Biochemist: The target is a bacterial YlxP-like protein: MKNNTCIIGSLVFEIEIPDAFSLKEKRRVLNSLKTKIKNKFNVSISEIGEKDIWNRSVLAVVTVSDSRNFVDEILQKVVNFFENFAYINILSIREEIL

The starting nanobody, numbered sequentially along its chain, is: QVQLQESGGGLVQAGSSLRLACAATGSVFRIDSMGWYRQAPGKQRGMVAIISSDGSTDYADSVKGRFTISRDNAKNTVYLQMNSLKPEDTATYYCHAKVERDYDGVLIRDYYWGQGTQVTVSS

Modelled complex:
Amino acid sequence: MKNNTCIIGSLVFEIEIPDAFSLKEKRRVLNSLKTKIKNKFNVSISEIGEKDIWNRSVLAVVTVSDSRNFVDEILQKVVNFFENFAYINILSIREEIL
Amino acid sequence: QVQLQESGGGLVQAGSSLRLACAATGSVFRIDSMGWYRQAPGKQRGMVAIISSDGSTDYADSVKGRFTISRDNAKNTVYLQMNSLKPEDTATYYCHAKVERDYDGVLIRDYYWGQGTQVTVSS
Repeated sequence: MKNNTCIIGSLVFEIEIPDAFSLKEKRRVLNSLKTKIKNKFNVSISEIGEKDIWNRSVLAVVTVSDSRNFVDEILQKVVNFFENFAYINILSIREEIL
Repeated sequence: QVQLQESGGGLVQAGSSLRLACAATGSVFRIDSMGWYRQAPGKQRGMVAIISSDGSTDYADSVKGRFTISRDNAKNTVYLQMNSLKPEDTATYYCHAKVERDYDGVLIRDYYWGQGTQVTVSS
């Protein structure tokens, strides 16, 4: 097993969507965010909580590589993308590298 | 927990100056950066100025040379000196703080926001 390095990086974002006043408006914002993330980064992204709350969401992002530095770089870039994405405010981020 | 209280907003004429203050209370020794964001009606909230714990600063291009962020560590207060104000600077100004913690290999970043102070610049 020492010949195969597997580094898993994860982010869990707690966010608010202050201008969403329905689940439909929330989903429009989240779909835009998810699509841009998937197009720009080799990651998996999913809403994992607060699905029934129109102005909040919990999103998970995961990536894998054989390089700790590459995982760190991708996670940092995803965080920067969320920090600059319109229509959301980040409340909290949990980051782990396994 | 961190609580943020803004002050110093108001109504002024173009070309005037204002100084905003943001006092932080709570777990203030863990704050990694503080700063100011602003939001005009119908626009997105945008960064204005950030000061990091190491003293480094970053400014939005639209305010460079006119606005200065500074910190008084003894009072856990950041200031935004706003000179040569323009009508385009009219917005609600929000204090912002970021706290990073490392908990047994898990990195947590918490984002804190003040309630905002109104700045209105008339022509």

Structural biologist: All structures and binding outcomes here are computed predictions, not measurements.

Biochemist: What does p.Tyr111Phe do in the nanobody's CDR3 loop?

Structural biologist: It is expected to hurt. Tyr111 hydrogen-bonds to target Glu83, packs against Glu83, Ile90, Leu91 and Ile93, and pairs its backbone with Leu91. Phenylalanine leaves no reliably placed complex, suggesting that the hydroxyl helps anchor the loop.

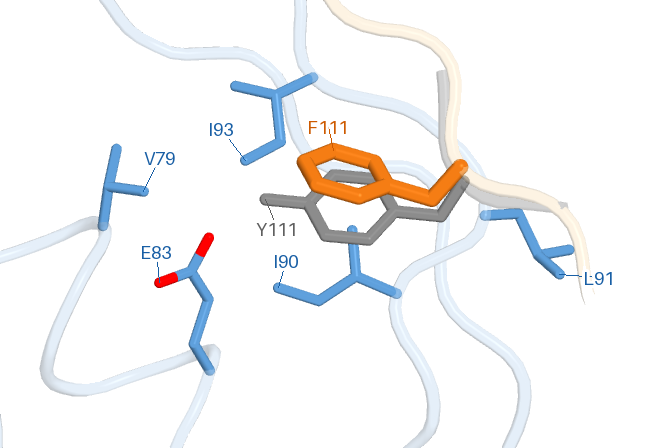
p.Tyr111Phe overlaid on the earlier pose near target Glu83 and Ile90, with the old side chain gray, the new orange and target residues blue. These views use one predicted model apiece and draw its polar contacts as dashes; the description keeps to bonds found in a majority of the models.

Biochemist: And p.Leu107Pro, p.Asp110Glu and p.Tyr111Ile together?

Structural biologist: Predicted affinity is much lower, and the placement is uncertain. Leu107 makes a backbone hydrogen bond with target Glu95, which proline could disrupt, while isoleucine lacks Tyr111's ring and hydroxyl. Asp110 only grazes the target, but individual effects cannot be separated.

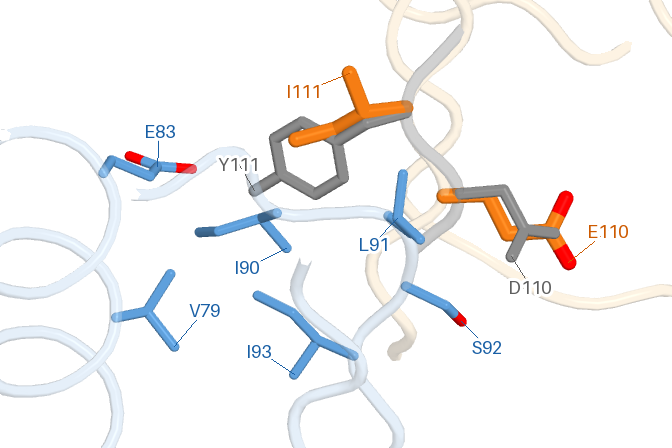
p.Tyr111Ile and p.Asp110Glu overlaid on the earlier pose near target Glu83, Leu91 and Ser92.

Biochemist: What about p.Leu107Gly, p.Ile108Val and p.Asp110Asn?

Structural biologist: They come out behind in the prediction. Gly107 keeps the backbone bond to target Glu95 but loses the packing, Val108 no longer packs on target Arg94, and Asn110 stays peripheral. Smaller side chains may cost more than binder Arg109 gains by reaching target Val79.

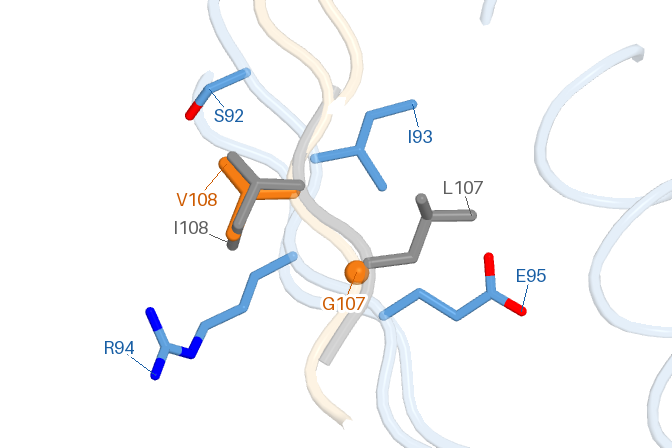
p.Leu107Gly and p.Ile108Val beside target Arg94 and Glu95.

Biochemist: How does p.Val106Glu fare?

Structural biologist: Predicted affinity is lower. Val106 rests against target Arg94 and Glu96, whereas glutamate gives no dependable pose. Repulsion from Glu96 or lost nonpolar contact could outweigh any attraction to Arg94.

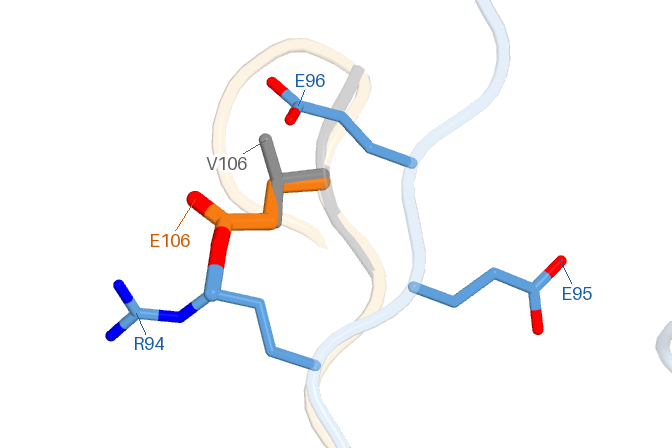
p.Val106Glu beside target Arg94 and Glu96.

Biochemist: And p.Leu107Arg?

Structural biologist: It is expected to help and becomes the running best. Arg107 keeps the backbone bond to target Glu95 without leucine's packing, and binder Arg109 gains a backbone hydrogen bond to target Ser92. Positive charge may suit this acidic neighborhood, though Arg107 forms no salt bridge.

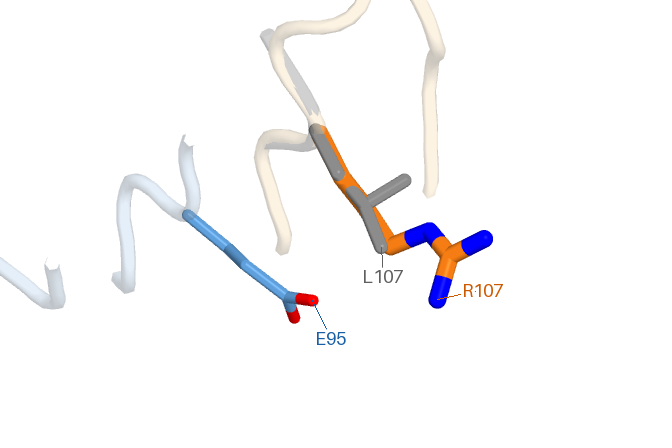
p.Leu107Arg beside target Glu95.

Biochemist: From there, what do p.Arg107Ala and p.Tyr111Leu do?

Structural biologist: They fall far behind in the prediction, with no trustworthy pose. Alanine could still pair its backbone with target Glu95, but leucine cannot reproduce Tyr111's hydrogen bond to target Glu83. That makes position 111 the likelier cause, although this trial cannot isolate it.

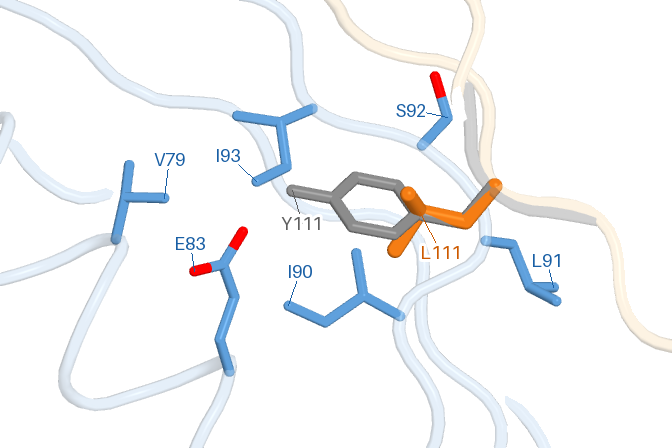
p.Tyr111Leu overlaid on the earlier pose near target Glu83, Ile90 and Ile93.

Biochemist: What about p.Val106Ile, p.Arg107Phe and p.Asp110Leu?

Structural biologist: These are expected to hurt considerably. Positions 106 and 107 keep their contacts, but the pose shifts, and the hydrogen bonds from binder Asp110 and Arg109 to target Ser92 disappear. Leucine's side chain cannot hydrogen-bond, which may contribute.

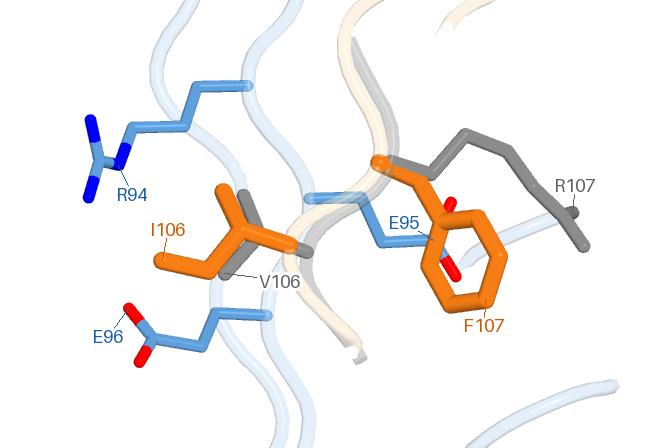
p.Val106Ile and p.Arg107Phe beside target Arg94, Glu95 and Glu96.

Biochemist: And p.Val106Ile with p.Arg101Tyr, also in CDR3?

Structural biologist: Predicted affinity is higher, so both join the running best. Ile106 packs on target Arg94 and Glu96 as valine does, and position 101 has no stable contact either way. Binder Arg109 gains packing on target Val79. The Ser92 bonds vanish here too, so they seem dispensable. Neither mutation can take sole credit.

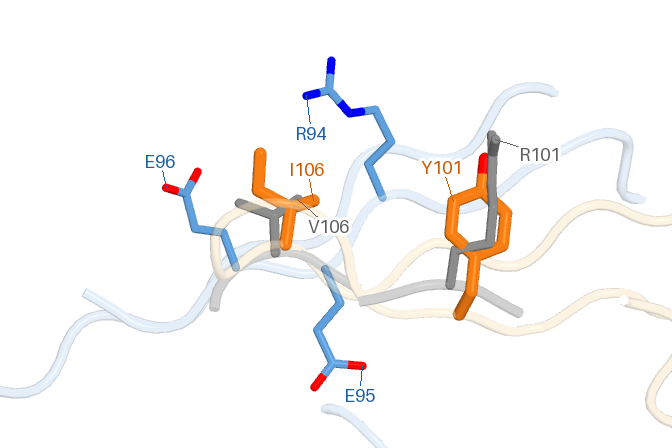
p.Val106Ile and p.Arg101Tyr, with target Arg94, Glu95 and Glu96.

Biochemist: What happens with p.Phe29Ser in CDR1, plus p.Arg107Phe and p.Asp110Glu?

Structural biologist: The combination comes out behind in the prediction. The nanobody docks differently: position 107 trades its packing and backbone bond with target Glu95 for Ile97, while Glu110 forms a salt bridge with target Arg94. Position 29 makes no lasting contact. The loop seems to slip along the target's strand.

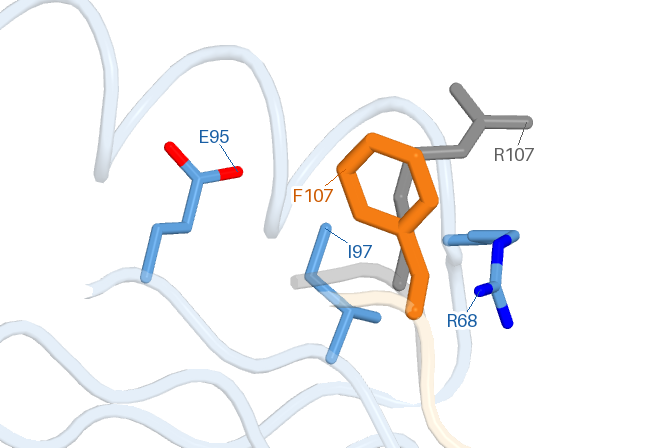
p.Arg107Phe near target Arg68, Glu95 and Ile97, with the old binder overlaid on the new pose.

Biochemist: And p.Arg107Phe with p.Asp110Glu alone?

Structural biologist: Predicted affinity is far lower. Again Phe107 moves to target Ile97 and Glu110 pairs with Arg94. Binder Ile108 gains packing on Arg94, but Lys98 loses its salt bridge to target Glu83, and Arg109 leaves target Val79. The contacts do not explain why Ser29 softens the loss.

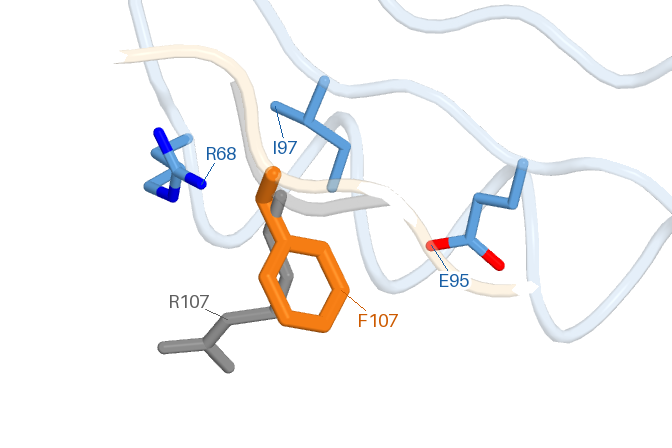
p.Arg107Phe near target Glu95 and Ile97, with the old binder overlaid on the shifted pose.

Biochemist: How about p.Ile108Val and p.Arg109Pro?

Structural biologist: They are expected to hurt badly, and no convincing pose emerges. Ile108 only brushes the target, but Arg109 packs on target Val79 and Ile93, pairs backbones with Ile93 and forms a salt bridge to Glu95. Proline lacks the charge, reach and backbone NH, making it the main suspect.

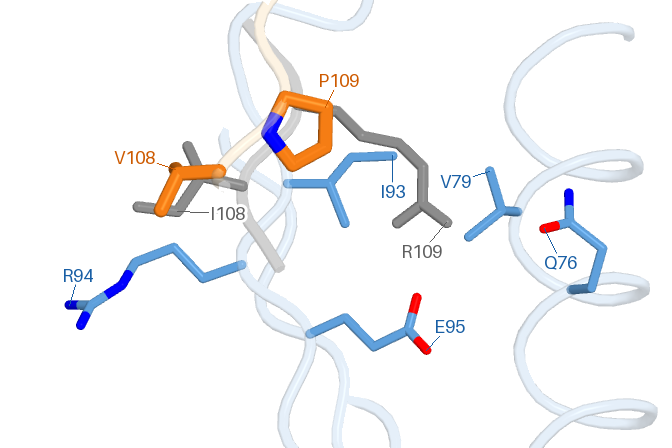
p.Arg109Pro and p.Ile108Val overlaid on the earlier pose near target Val79, Ile93 and Glu95.

Biochemist: What do p.Asp32Ser in CDR1 and p.Val99Leu in CDR3 do?

Structural biologist: They come out ahead in the prediction and enter the running best. Neither position holds a steady target contact before or after, so contacts do not explain it. An effect on loop shape is possible.

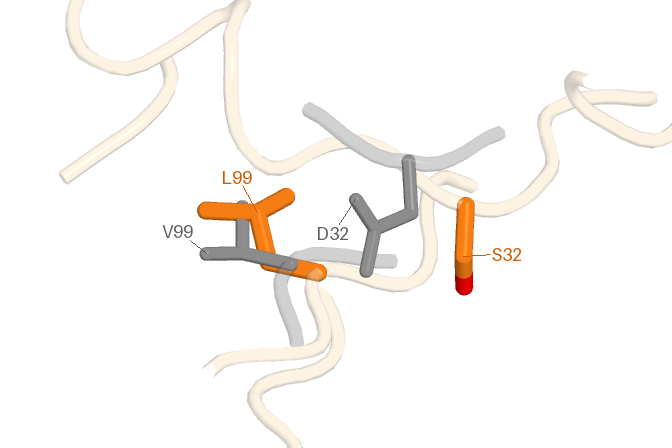
p.Asp32Ser and p.Val99Leu, with no target residue close enough to draw.

Biochemist: Now p.Asp102Tyr in CDR3, with p.Arg107Phe and p.Asp110Glu?

Structural biologist: Predicted affinity is higher, and this becomes the running best. Phe107 keeps the packing and backbone bond with target Glu95, Glu110 only grazes target Leu91 and Ser92, and binder Tyr111 loses its packing on Leu91. Position 102 has no steady contact in either form. The Phe107 and Glu110 pair no longer slips, perhaps because Tyr102, Ser32 or Leu99 steadies the loop.

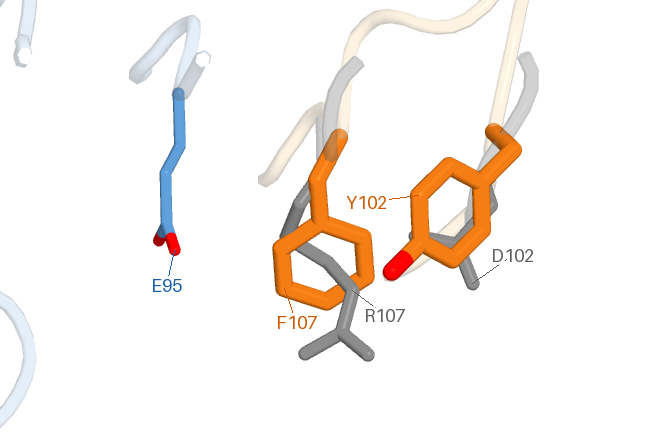
p.Arg107Phe and p.Asp102Tyr, with target Glu95.

Biochemist: And p.Ile106Leu with p.Ile108Asn?

Structural biologist: The pair is expected to hurt. Leu106 still packs on target Arg94 and Glu96, and position 108 remains marginal, so the contacts offer no explanation. Isoleucine's branching near the backbone favors extended strands, and losing it may loosen the loop.

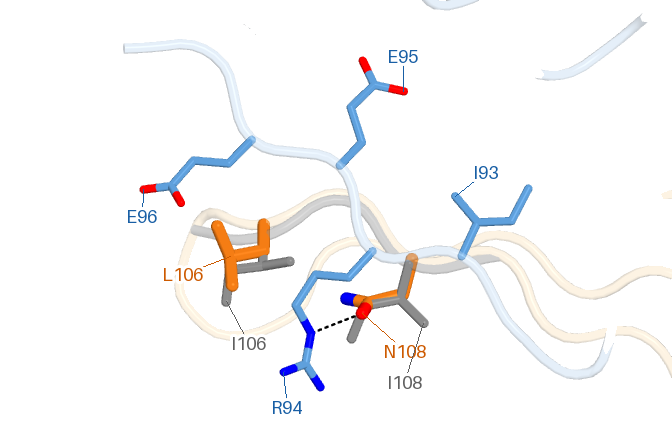
p.Ile106Leu and p.Ile108Asn beside target Ile93, Arg94 and Glu96.

Biochemist: What about p.Ile106Leu, p.Phe107Leu and p.Tyr111Arg?

Structural biologist: They come out far behind in the prediction. Arg111 forms a salt bridge with target Glu83, but its backbone partner changes from Leu91 to Ile93. Leu107 loses the bond to target Glu95, and Leu106 moves to target Leu98. New contacts, including binder Arg109's salt bridge to target Asp72, apparently cannot offset the displaced pairing.

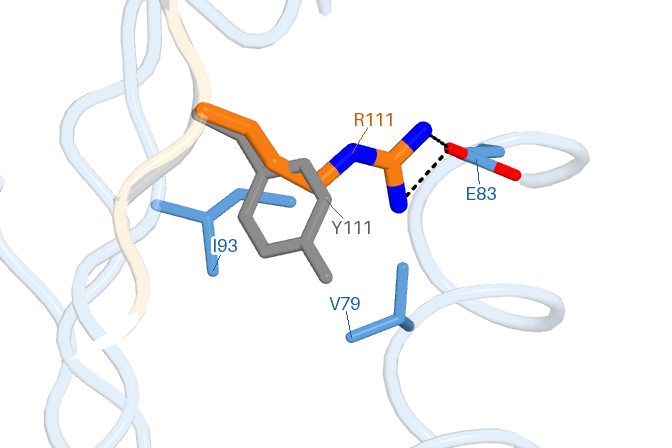
p.Tyr111Arg near target Val79, Glu83 and Ile93, with the old binder overlaid on the new pose.

Biochemist: And p.Phe107Met with p.Arg109Lys?

Structural biologist: Predicted affinity is much lower. In a different pose, Lys109 keeps the salt bridge to target Glu95 but moves its backbone bond there from Ile93 and stops packing on Val79 and Ile93. Met107 merely skims the target. Preserving the charge seems insufficient, though either mutation could drive the move.

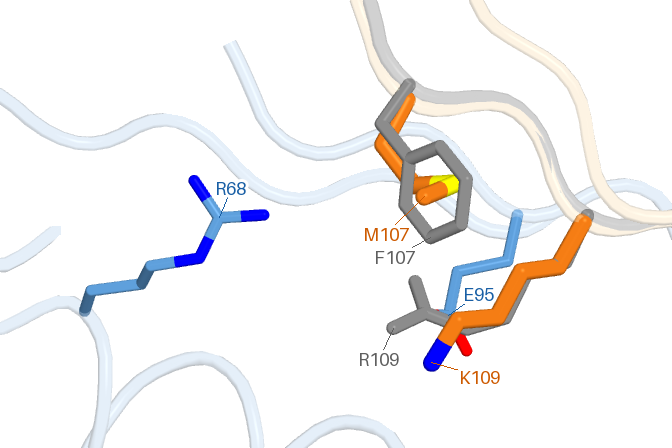
p.Arg109Lys and p.Phe107Met near target Arg68 and Glu95, with the old binder overlaid on the new pose.

Biochemist: What do p.Arg30Gly in CDR1 and p.Tyr111Arg do?

Structural biologist: They are expected to hurt greatly. Position 30 has no stable target contact either way. The pose changes, with Arg111 again bridging to target Glu83, pairing with Ile93 instead of Leu91 and giving up the packing on Ile90. This recurrence suggests that charge cannot replace tyrosine's fit.

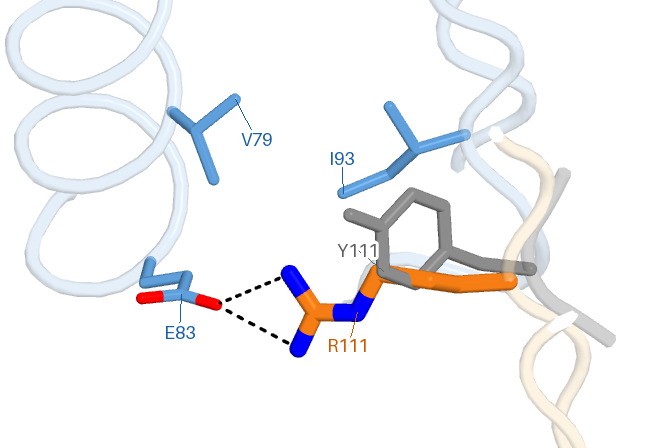
p.Tyr111Arg beside target Glu83 and Ile93, with the old binder overlaid on the new pose.

Biochemist: Which design is best overall?

Structural biologist: The one carrying p.Asp32Ser, p.Val99Leu, p.Arg101Tyr, p.Asp102Tyr, p.Val106Ile, p.Leu107Phe and p.Asp110Glu comes out far ahead of the start in the prediction, with a confidently modelled interface. Its sequence is: QVQLQESGGGLVQAGSSLRLACAATGSVFRISSMGWYRQAPGKQRGMVAIISSDGSTDYADSVKGRFTISRDNAKNTVYLQMNSLKPEDTATYYCHAKLEYYYDGIFIREYYWGQGTQVTVSS

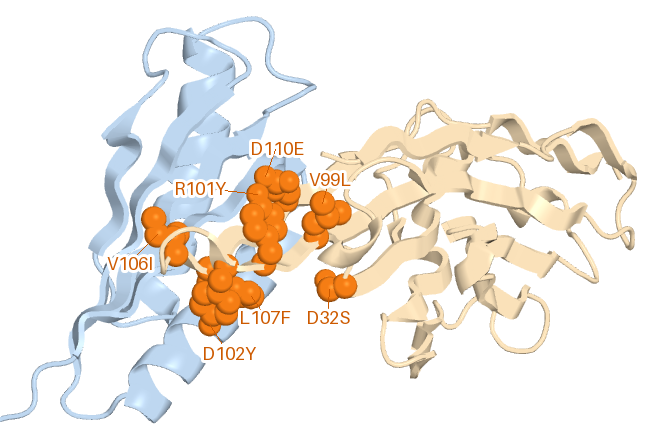
The final complex, with the target pale blue, the binder pale orange and side chains differing from the start as orange spheres.

Biochemist: So what does this target want from a binder?

Structural biologist: The predictions favor a CDR3 lying along the target's strand, with binder positions 107, 109 and 111 pairing backbones with target Glu95, Ile93 and Leu91, respectively. They favor tyrosine at 111 for its ring and its hydrogen bond to target Glu83, and arginine at 109 to pack on target Val79 and Ile93 while bridging to Glu95. A branched nonpolar side chain suits 106, against target Arg94 and Glu96. Position 107 accepts arginine or, depending on the surrounding sequence, phenylalanine.

Around that core, binder Lys98 forms a salt bridge with target Glu83, and framework Gln44 and Arg45 hydrogen-bond to target Tyr87 and Asn89. Loop residues without direct contacts also appear to matter. The predictions argue against replacing Tyr111 or Arg109, putting glutamate at 106 or proline in the paired stretch, and making changes that slide the loop along the strand, even when they add a salt bridge.